Nanobody substitutions against an L,D-transpeptidase

The target is an L,D-transpeptidase from Gammaproteobacteria.

Target sequence: MKKTLSVLVKMSLFLSASSLAIPLDAAQSKHPKHHKSSVSASIPAEGRKVFIFNPRSLNWSIYGANGKLVRSGKAVGGKGYCPDVKRACRTPVGAYAIYHKEGPHFISSKYPLPRGGASMPWAMFFYKGFAIHGSNEMPGHHASHGCIRVYPNDARWMSGTLPVGTKVVVKSY

Starting nanobody, numbered sequentially along the chain: DVQLQASGGGSVQAGGSLRLSCVASQNIFNFDAMGWYRQVPGSQRERVALIIWDYPYYAGSVEGRFTISRDNAKNSIYLQMNNLKPEDSAVYYCRAYNDRSYWGQGTQVTVSS

In silico complex, binder last:
């Protein structure tokens, strides 16, 4: 049985453009401040919690089973190219579910090559060997081999909040 | 429906070896992870070994003595158990993961001193 991306397409949302988003505030801004990471206040309810990674804006957001935003924060994912494995290593676009969780002291058996040993605190695996996990290495760009890095305190909170079966959505680049 | 058939249990003296097998009713390439758990009566199942895609992980109590492996061509995973101790006596269960979790029937391992 193959995991197909066609199931993942059912998450597509039709967004109508709003014509009323012009703030008429008289603030004398010297700089446009319009590049706020757009995190929707709600999504269609799924009947389960949803974690969304947006690789364009380098963030995660978590929605309750009712579709209302609970929390959001910074995330980084896989690089465009990983020299040590000589291939693209982007976090795969799609919809998945957390299938397995680990504790605060979990260690990769793979990275760094060849023996592993990299810390993956609070790893929440969602597809093959890809996980959401804590990291202190949170640059302003994608930097992993495909895992979704979040700050360690966020990972700890997520581990206590996101059960196995939580939907995981990796948006398009 | 997914079925997992575990086998290879039995009785062995301390210091001996056993190899457990778990055959899946479908292509194991369709699972993100597979693993072995064990249970002593009155206790919760404990994880013994896990293979997340291609990468093995072990409980500290078995690291260095047990090896998990997979054979996609035979739709199977294995647990090679060396230097067995009486504390390894349990019912051993295999498990497979994708968006759901599946359990096999157990196979008894008994290690006598």
């Amino acid at each position: 049985m193959k995991k197909t991306l066609s199931v993942l397409v059912k998450m597509s949302l039709f967004l109508s453009a709003s014509s009323l988003a012009i703030p008429l505030d008289a603030a004398q801004s010297k700089h446009p401040k319009h590049h706020k990471s757009s995190v929707s206040a709600s999504i269609p309810a799924e009947g389960r919690k949803v974690f969304i990674f947006n690789p364009r804006s380098l963030n995660w957001s978590i929605y309750g089973a009712n579709g209302k935003l609970v929390r959001s924060g910074k995330a980084v994912g896989g690089k465009g190219y990983c020299p040590d494995v000589k291939r693209a290593c982007r976090t795969p676009v799609g919809a998945y579910a957390i299938y397995h969780k680990e504790g605060p002291h979990f260690i990769s058996s793979k990275y760094p090559l060849p023996r592993g040993g990299a810390s993956m605190p609070w790893a929440m695996f969602f597809y093959k060997g890809f996980a959401i996990h804590g990291s202190n290495e949170m640059p302003g760009h994608h930097a992993s081999h495909g895992c979704i890095r979040v700050y360690p305190n966020d990972a700890r909170w997520m581990s206590g909040t996101l059960p196995v079966g939580t939907k995981v959505v990796v948006k398009s680049y | 429906d997914v079925q997992l058939q575990a086998s290879g249990g039995g009785s062995v003296q301390a210091g001996g070896s056993l190899r457990l097998s778990c055959v899946a009713s479908q292509n194991i390439f369709n699972f993100d992870a597979m693993g072995w758990y064990r249970q002593v009566p009155g206790s919760q199942r404990e994880r013994v070994a896990l293979i997340i895609w291609d990468y093995p992980y072990y409980a500290g109590s078995v690291e260095g003595r047990f090896t998990i492996s997979r054979d996609n061509a035979k739709n199977s995973i294995y647990l090679q158990m060396n230097n067995l101790k009486p504390e390894d006596s349990a019912v051993y269960y295999c498990r497979a993961y994708n968006d759901r979790s599946y359990w096999g029937q157990g196979t008894q391992v008994t290690v006598s001193s």

All structures and binding outcomes here are computed predictions, and none has been measured experimentally.

1. N30M, in CDR1, is predicted to be deleterious. The binder's Asn30 only grazes target Lys3, yet with methionine there the nanobody has no reliably predicted placement. Such a faint contact does not explain the result. The starting design remains the baseline, the best design so far and the one on which the next variant is built.

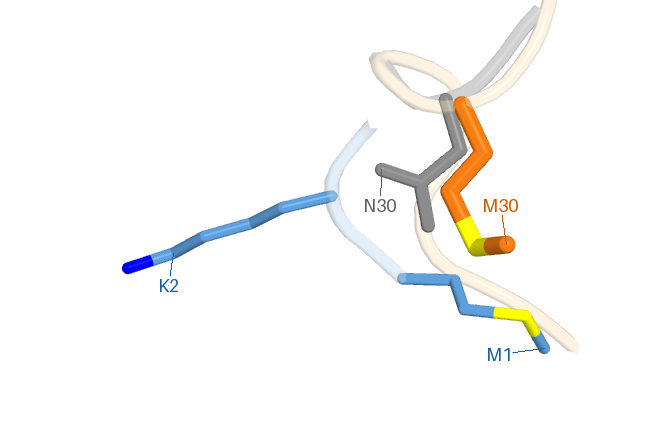
N30M overlaid on the baseline pose near target Met1 and Lys2, with the old side chain in gray, the new one in orange and target residues in blue. The close-ups each come from a single predicted structure, whose polar contacts are dashed; the description keeps to bonds found in a majority of the models.

2. With I52R, in CDR2, computed binding goes down. The binder's Ile52 rests against target Phe125, whereas the arginine variant finds no well-defined binding mode. A long, charged side chain is probably a poor replacement for a compact hydrophobic one beside this ring.

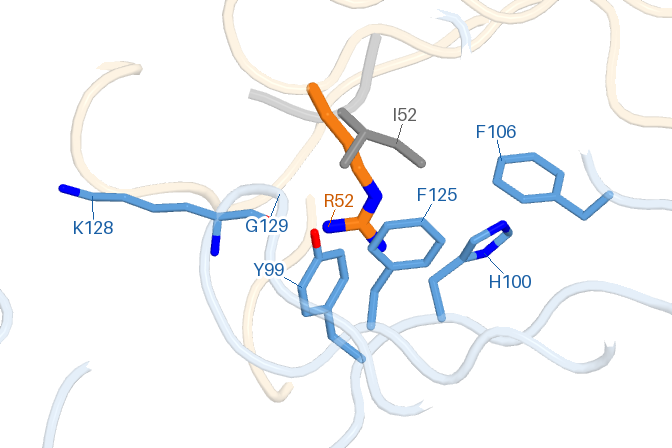
I52R overlaid on the baseline pose among target Tyr99, His100, Phe106, Phe125, Lys128 and Gly129.

3. N30Y is computed to be unfavorable. Tyrosine replaces the CDR1 asparagine that brushes target Lys3, and the complex becomes uncertain, as it does with methionine. Both replacements are larger and less polar than asparagine, which may matter for the shape of the loop. Asn30 stays.

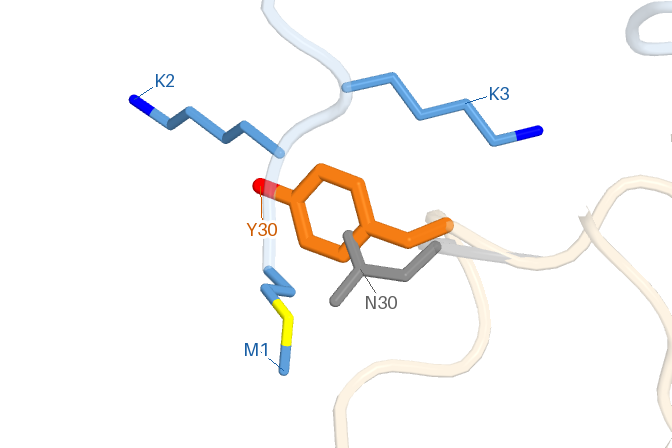
N30Y superimposed on the baseline pose beside target Met1, Lys2 and Lys3.

4. P56I, in CDR2, is predicted to be strongly beneficial and becomes the baseline. Either residue makes a hydrogen bond to target Ser109 through its backbone, but the nanobody shifts on the target. Binder Ile52 gains packing against target Tyr99 and His100, and binder Asp54 forms a salt bridge with target Lys110. In exchange, binder Asp32 loses its packing and hydrogen bond with target Lys128, and binder Leu50 leaves His100. Removing the constraint of the proline ring may let CDR2 settle into a better fit.

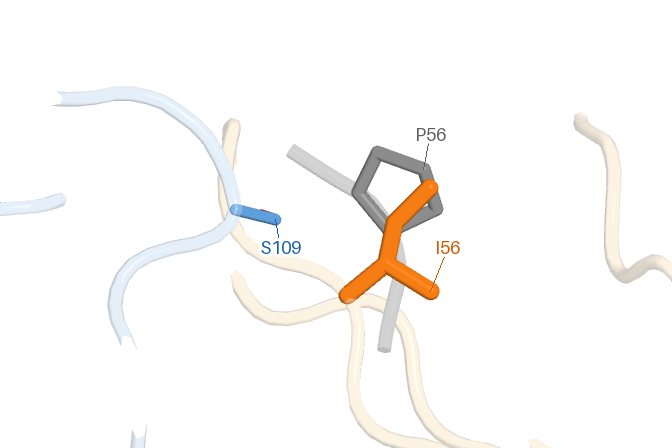
P56I next to target Ser109.

5. Computed binding goes down sharply with W53G, in CDR2. The binder's Trp53 lies against target Lys128 and Gly129, and without it no dependable complex is predicted. Glycine removes a broad aromatic surface and makes the backbone more flexible, and either could account for the loss. The baseline keeps Trp53.

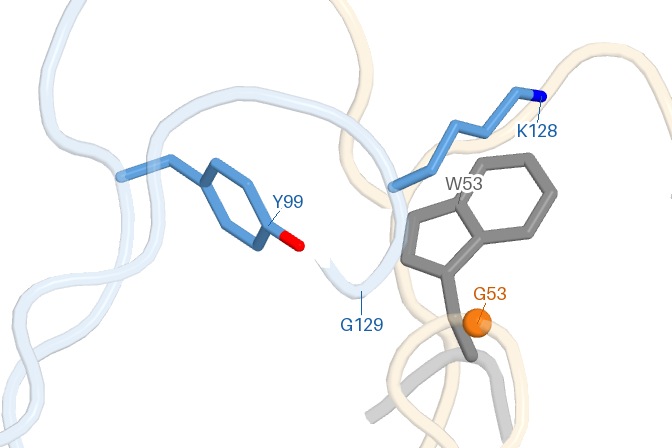
W53G with target Tyr99, Lys128 and Gly129.

6. Y55M+Y57N, both in CDR2, is computed to be unfavorable and is not kept. In the baseline, binder Tyr55 contacts target Ser108, Met120, Phe125 and Gly129, while methionine contacts Phe106 and Phe125. Binder Tyr57 only skims target Glu102 and Phe106, and asparagine packs against Phe106. Elsewhere, binder Asp32 and Leu50 regain packing, and binder Tyr97 trades a hydrogen bond to target His100 for contact with target Tyr99. The decline cannot be assigned to either substitution from this variant alone.

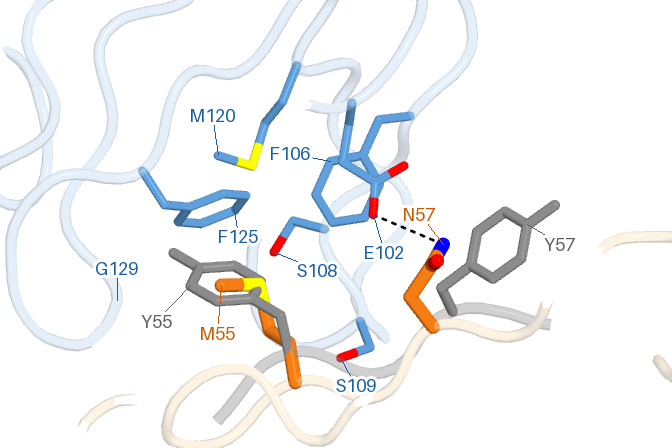
Y55M+Y57N among target residues including Phe106, Ser108, Met120 and Phe125.

7. Computed binding goes up with D32N+Y97L, in CDR1 and CDR3, and both substitutions enter the baseline. Binder Asn32 keeps the aspartate's contact with target Tyr99 and adds a hydrogen bond to the backbone of target Lys128. Binder Leu97 packs against Tyr99, where the tyrosine contacts and hydrogen-bonds target His100. Binder Leu50 returns to His100, and binder Ile52 reaches target Phe106. An amide can donate a hydrogen bond where a carboxylate cannot, and leucine suits an aromatic neighbor, so either substitution could contribute.

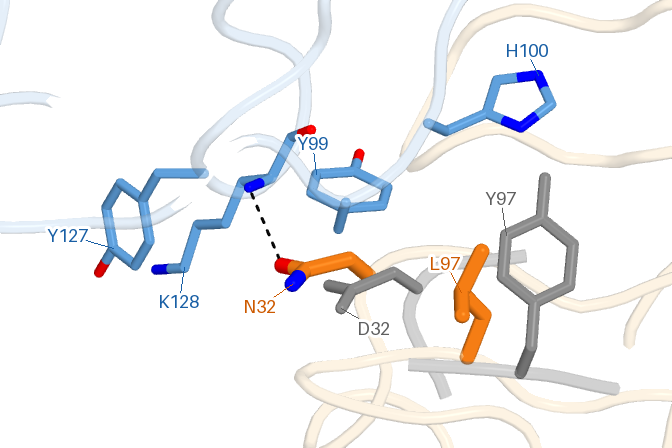
D32N+Y97L with target Tyr99, His100, Tyr127 and Lys128.

8. D54T+L97K, in CDR2 and CDR3, is predicted to be deleterious. Binder Asp54 packs against target Lys110 and pairs with its charge, whereas threonine makes no lasting contact. Binder Lys97 stays on target Tyr99 and hydrogen-bonds target His100, but binder Arg47 loses its own bond to that histidine. Binder Leu50 and Ile52 also lose packing, although binder Tyr57 gains contacts with target Phe106 and Ser109. The missing salt bridge and the rearrangement around His100 are both plausible costs. Neither substitution is retained.

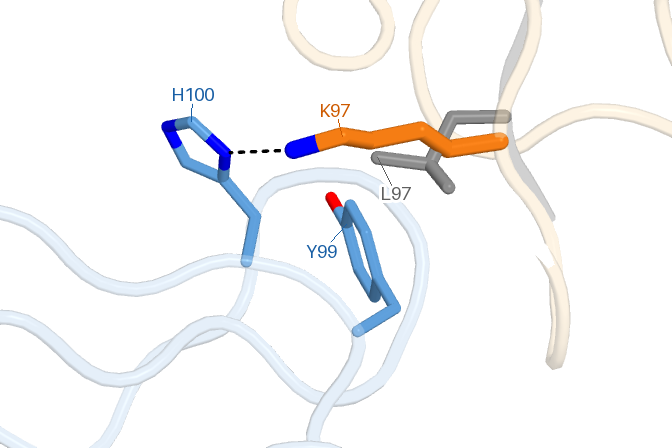
The L97K substitution beside target Tyr99 and His100.

9. I52K+Y55M, both in CDR2, is computed to be highly unfavorable. In the baseline, binder Ile52 nestles among target Tyr99, His100, Glu102, Phe106 and Phe125, and binder Tyr55 spans target Ser108, Lys110, Met120, Phe125 and Gly129. The variant cannot be placed with confidence, so its contacts are unknown. A positive charge in the largely aromatic surroundings of position 52 is a likely difficulty, as with arginine, though the pair does not isolate it.

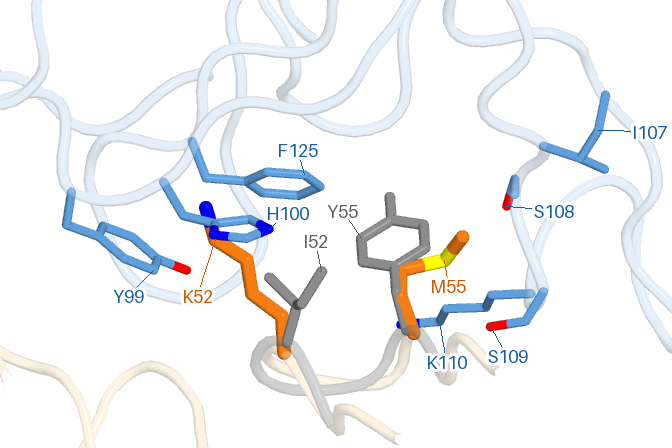
I52K+Y55M overlaid on the baseline pose, with target residues including Tyr99, His100, Lys110 and Phe125.

10. With I52L+I56F, also in CDR2, computed binding goes down steeply. Binder Leu52 keeps target Tyr99, His100 and Phe125 but lacks isoleucine's contacts with Glu102 and Phe106, and binder Leu50 comes away from His100. Binder Phe56 preserves the backbone hydrogen bond to target Ser109. These modest differences do not fully explain so large a drop, and both isoleucines stay.

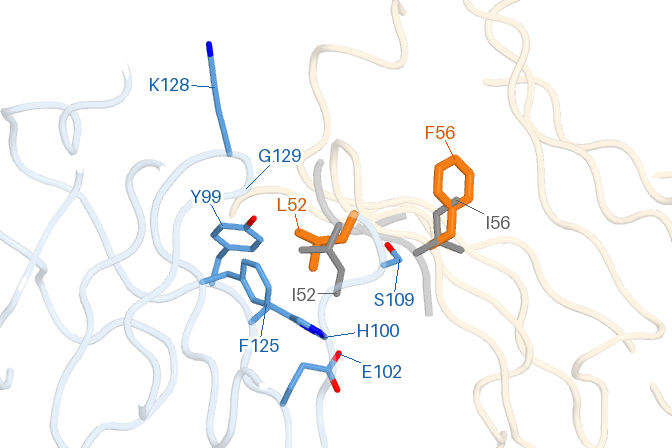
I52L+I56F with target residues including Tyr99, His100, Glu102, Ser109 and Phe125.

11. I52L alone is predicted to be deleterious. Leucine holds on to target His100 and Phe125 but gives up Tyr99, Glu102 and Phe106. Binder Leu50 and Tyr55 lose target His100 and Met120, respectively, while binder Tyr57 picks up Phe106. Leucine and isoleucine are the same size, so the position of the branch appears to matter. The penalty is smaller than in variant 10, suggesting that Phe56 adds a cost, at least alongside Leu52.

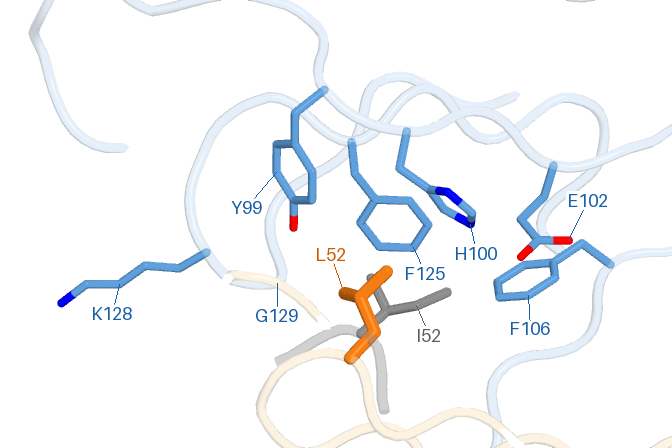
I52L among target residues including Tyr99, His100, Glu102, Phe106 and Phe125.

12. N32D+I52V, in CDR1 and CDR2, is computed to be very unfavorable. It removes the binder amide that hydrogen-bonds the backbone of target Lys128 and shortens the side chain lying among target Tyr99, His100, Glu102, Phe106 and Phe125. No convincing bound arrangement emerges. A lost hydrogen bond and looser packing may both contribute, but their effects cannot be separated. The baseline is unchanged.

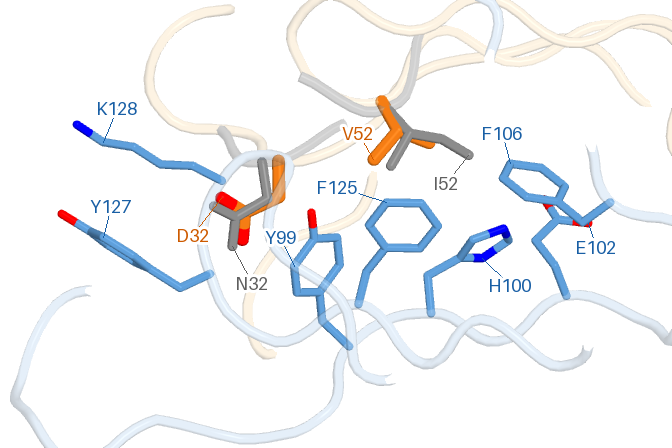
N32D+I52V with target residues including Tyr99, Phe106, Phe125, Tyr127 and Lys128.

13. Y55M alone is predicted to be beneficial and joins the baseline. In CDR2, methionine keeps the tyrosine's packing against target Lys110 and Phe125 and gives up Ser108, Met120 and Gly129. Binder Tyr57 gains contact with target Phe106 and a hydrogen bond to the backbone of target Ile107, and binder Asn32 now packs against target Lys128. Binder Ile52 meanwhile loses target Tyr99, His100 and Phe106. The slimmer, flexible side chain may let Tyr57 seat better. The result also points to Y57N and I52K as the likely liabilities in variants 6 and 9.

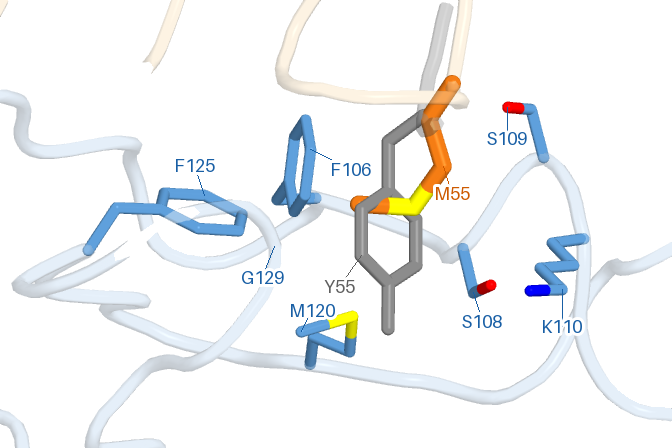
Y55M among target residues including Ser108, Lys110, Met120, Phe125 and Gly129.

14. D54Y+Y57W, both in CDR2, is predicted to be neutral, so the baseline stands. Binder Tyr54 only brushes target Ser109 and Lys110, giving up the salt bridge. Binder Trp57 stays against target Phe106 but lacks the tyrosine's packing with Ser109 and its hydrogen bonds to the target backbone at Ile107 and Ser109. Binder Ile52 regains Phe106, and binder Met55 exchanges target Lys110 for Ser108. New packing may offset the lost polar interactions, though the contacts do not clearly explain the tie.

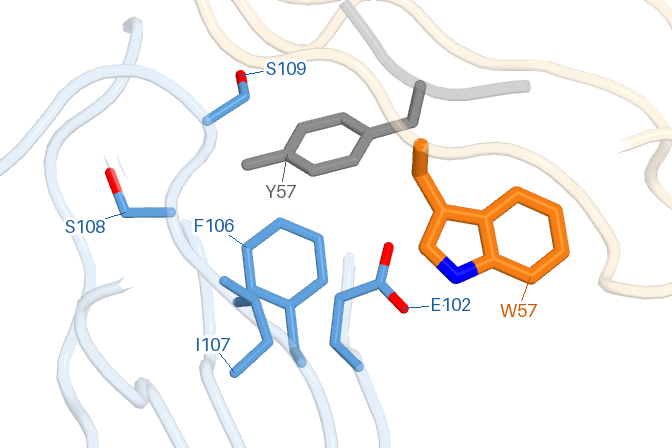
The Y57W substitution with target Glu102, Phe106, Ile107, Ser108 and Ser109.

15. Computed binding goes down markedly with I52H. Histidine keeps isoleucine's contact with target Phe125 and adds a hydrogen bond to target Tyr99. However, binder Asn32 loses both its packing and its hydrogen bond with target Lys128, and binder Met55 leaves target Lys110. A flat, polar ring seems to fit this CDR2 site poorly enough to disturb its neighbors, and Ile52 is retained.

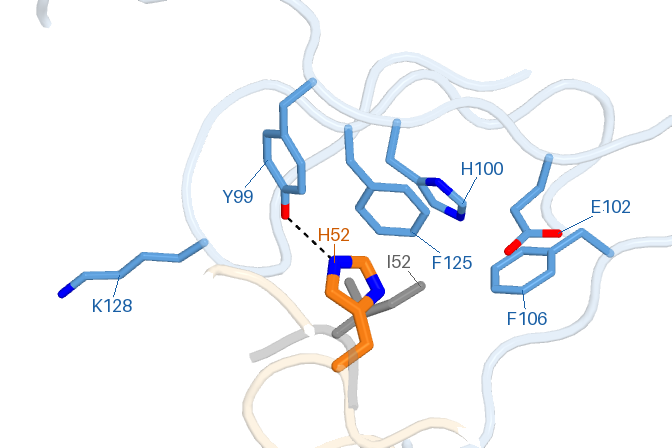
I52H among target Tyr99, His100, Glu102, Phe106, Phe125 and Lys128.

16. F29D, in CDR1, leaves computed binding about the same and is not adopted. Neither phenylalanine nor aspartate makes a persistent contact with the target, which probably explains why so large a change in chemistry has so little effect.

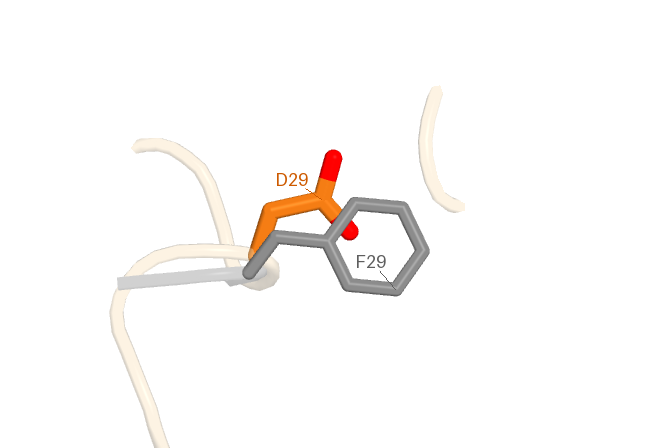
F29D, with no target residue near enough to be drawn.

17. L97F+N98T, in CDR3, is computed to be favorable and becomes the baseline. Binder Phe97 packs against target Tyr99, as leucine does, and binder Thr98 touches that residue as lightly as asparagine does. An aromatic ring may match the tyrosine better, or threonine may influence the loop's shape. The contact partners are unchanged, however, and do not show which substitution is responsible.

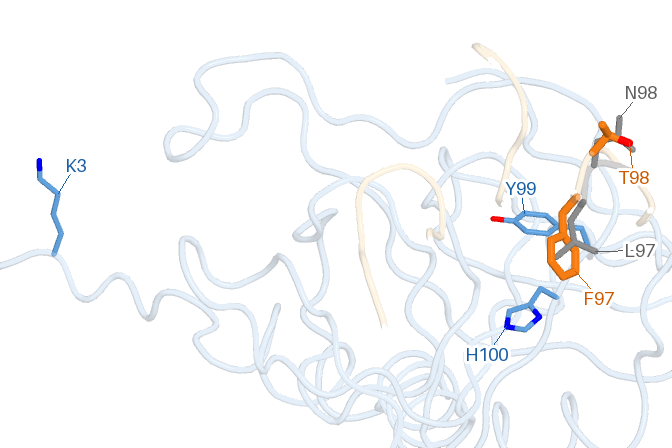
L97F+N98T with target Lys3, Tyr99 and His100.

18. T98I is predicted to be neutral, and Thr98 stays. Either CDR3 side chain makes only glancing contact with target Tyr99. Binder Phe97 gains packing against target His100 while binder Leu50 loses it. The tie suggests that the threonine hydroxyl matters little at this edge of the interface.

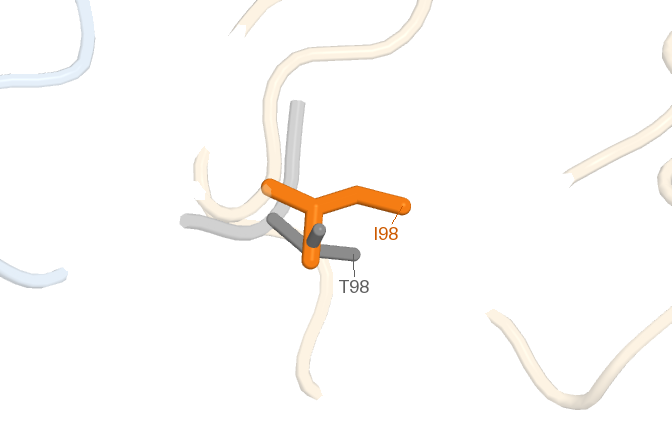
T98I, with no target residue close enough to appear.

The best design overall is variant 17, which carries D32N+Y55M+P56I+Y97F+N98T relative to the start. Its predicted binding is far better than that of the starting nanobody, and its interface is modelled with confidence.

Final sequence: DVQLQASGGGSVQAGGSLRLSCVASQNIFNFNAMGWYRQVPGSQRERVALIIWDMIYYAGSVEGRFTISRDNAKNSIYLQMNNLKPEDSAVYYCRAFTDRSYWGQGTQVTVSS

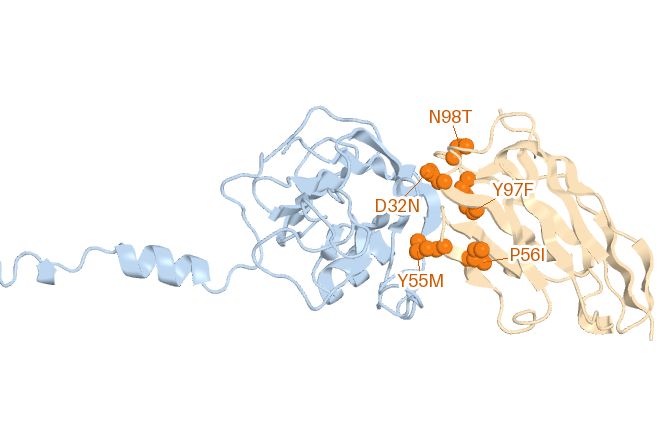
The whole final complex, with the target in pale blue, the binder in pale orange and the side chains that differ from the start as orange spheres.

The predictions favor a binder that uses CDR2 to cover target Phe125 and the loop from Phe106 to Lys110. Binder position 52, against Phe125, needs a hydrophobic side chain shaped like isoleucine. Tryptophan suits position 53 against target Lys128, and methionine does better than tyrosine at 55, against Lys110 and Phe125. At 56, whose backbone bonds to target Ser109, isoleucine in place of proline gives the largest predicted gain. Binder Asp54 pairs with Lys110, and binder Tyr57 lies on Phe106 while bonding to the loop's backbone, although tyrosine at 54 together with tryptophan at 57 does about as well.

Around target Tyr99, the favored combination is a neutral amide at binder position 32, which also reaches the Lys128 backbone, and a nonpolar residue at 97, best as Phe97 accompanied by Thr98. Framework Arg47 and Leu50 contact target Glu102 and His100, respectively, but no substitution tests them. Binder positions 29 and 98 tolerate the single substitutions tried.

The predictions argue against charged, polar or differently branched residues at binder position 52, glycine at 53, and methionine or tyrosine at 30. Val52, Thr54, Phe56, Asn57 and Lys97 in the binder also call for caution, although each appears only in a pair that is computed to be unfavorable.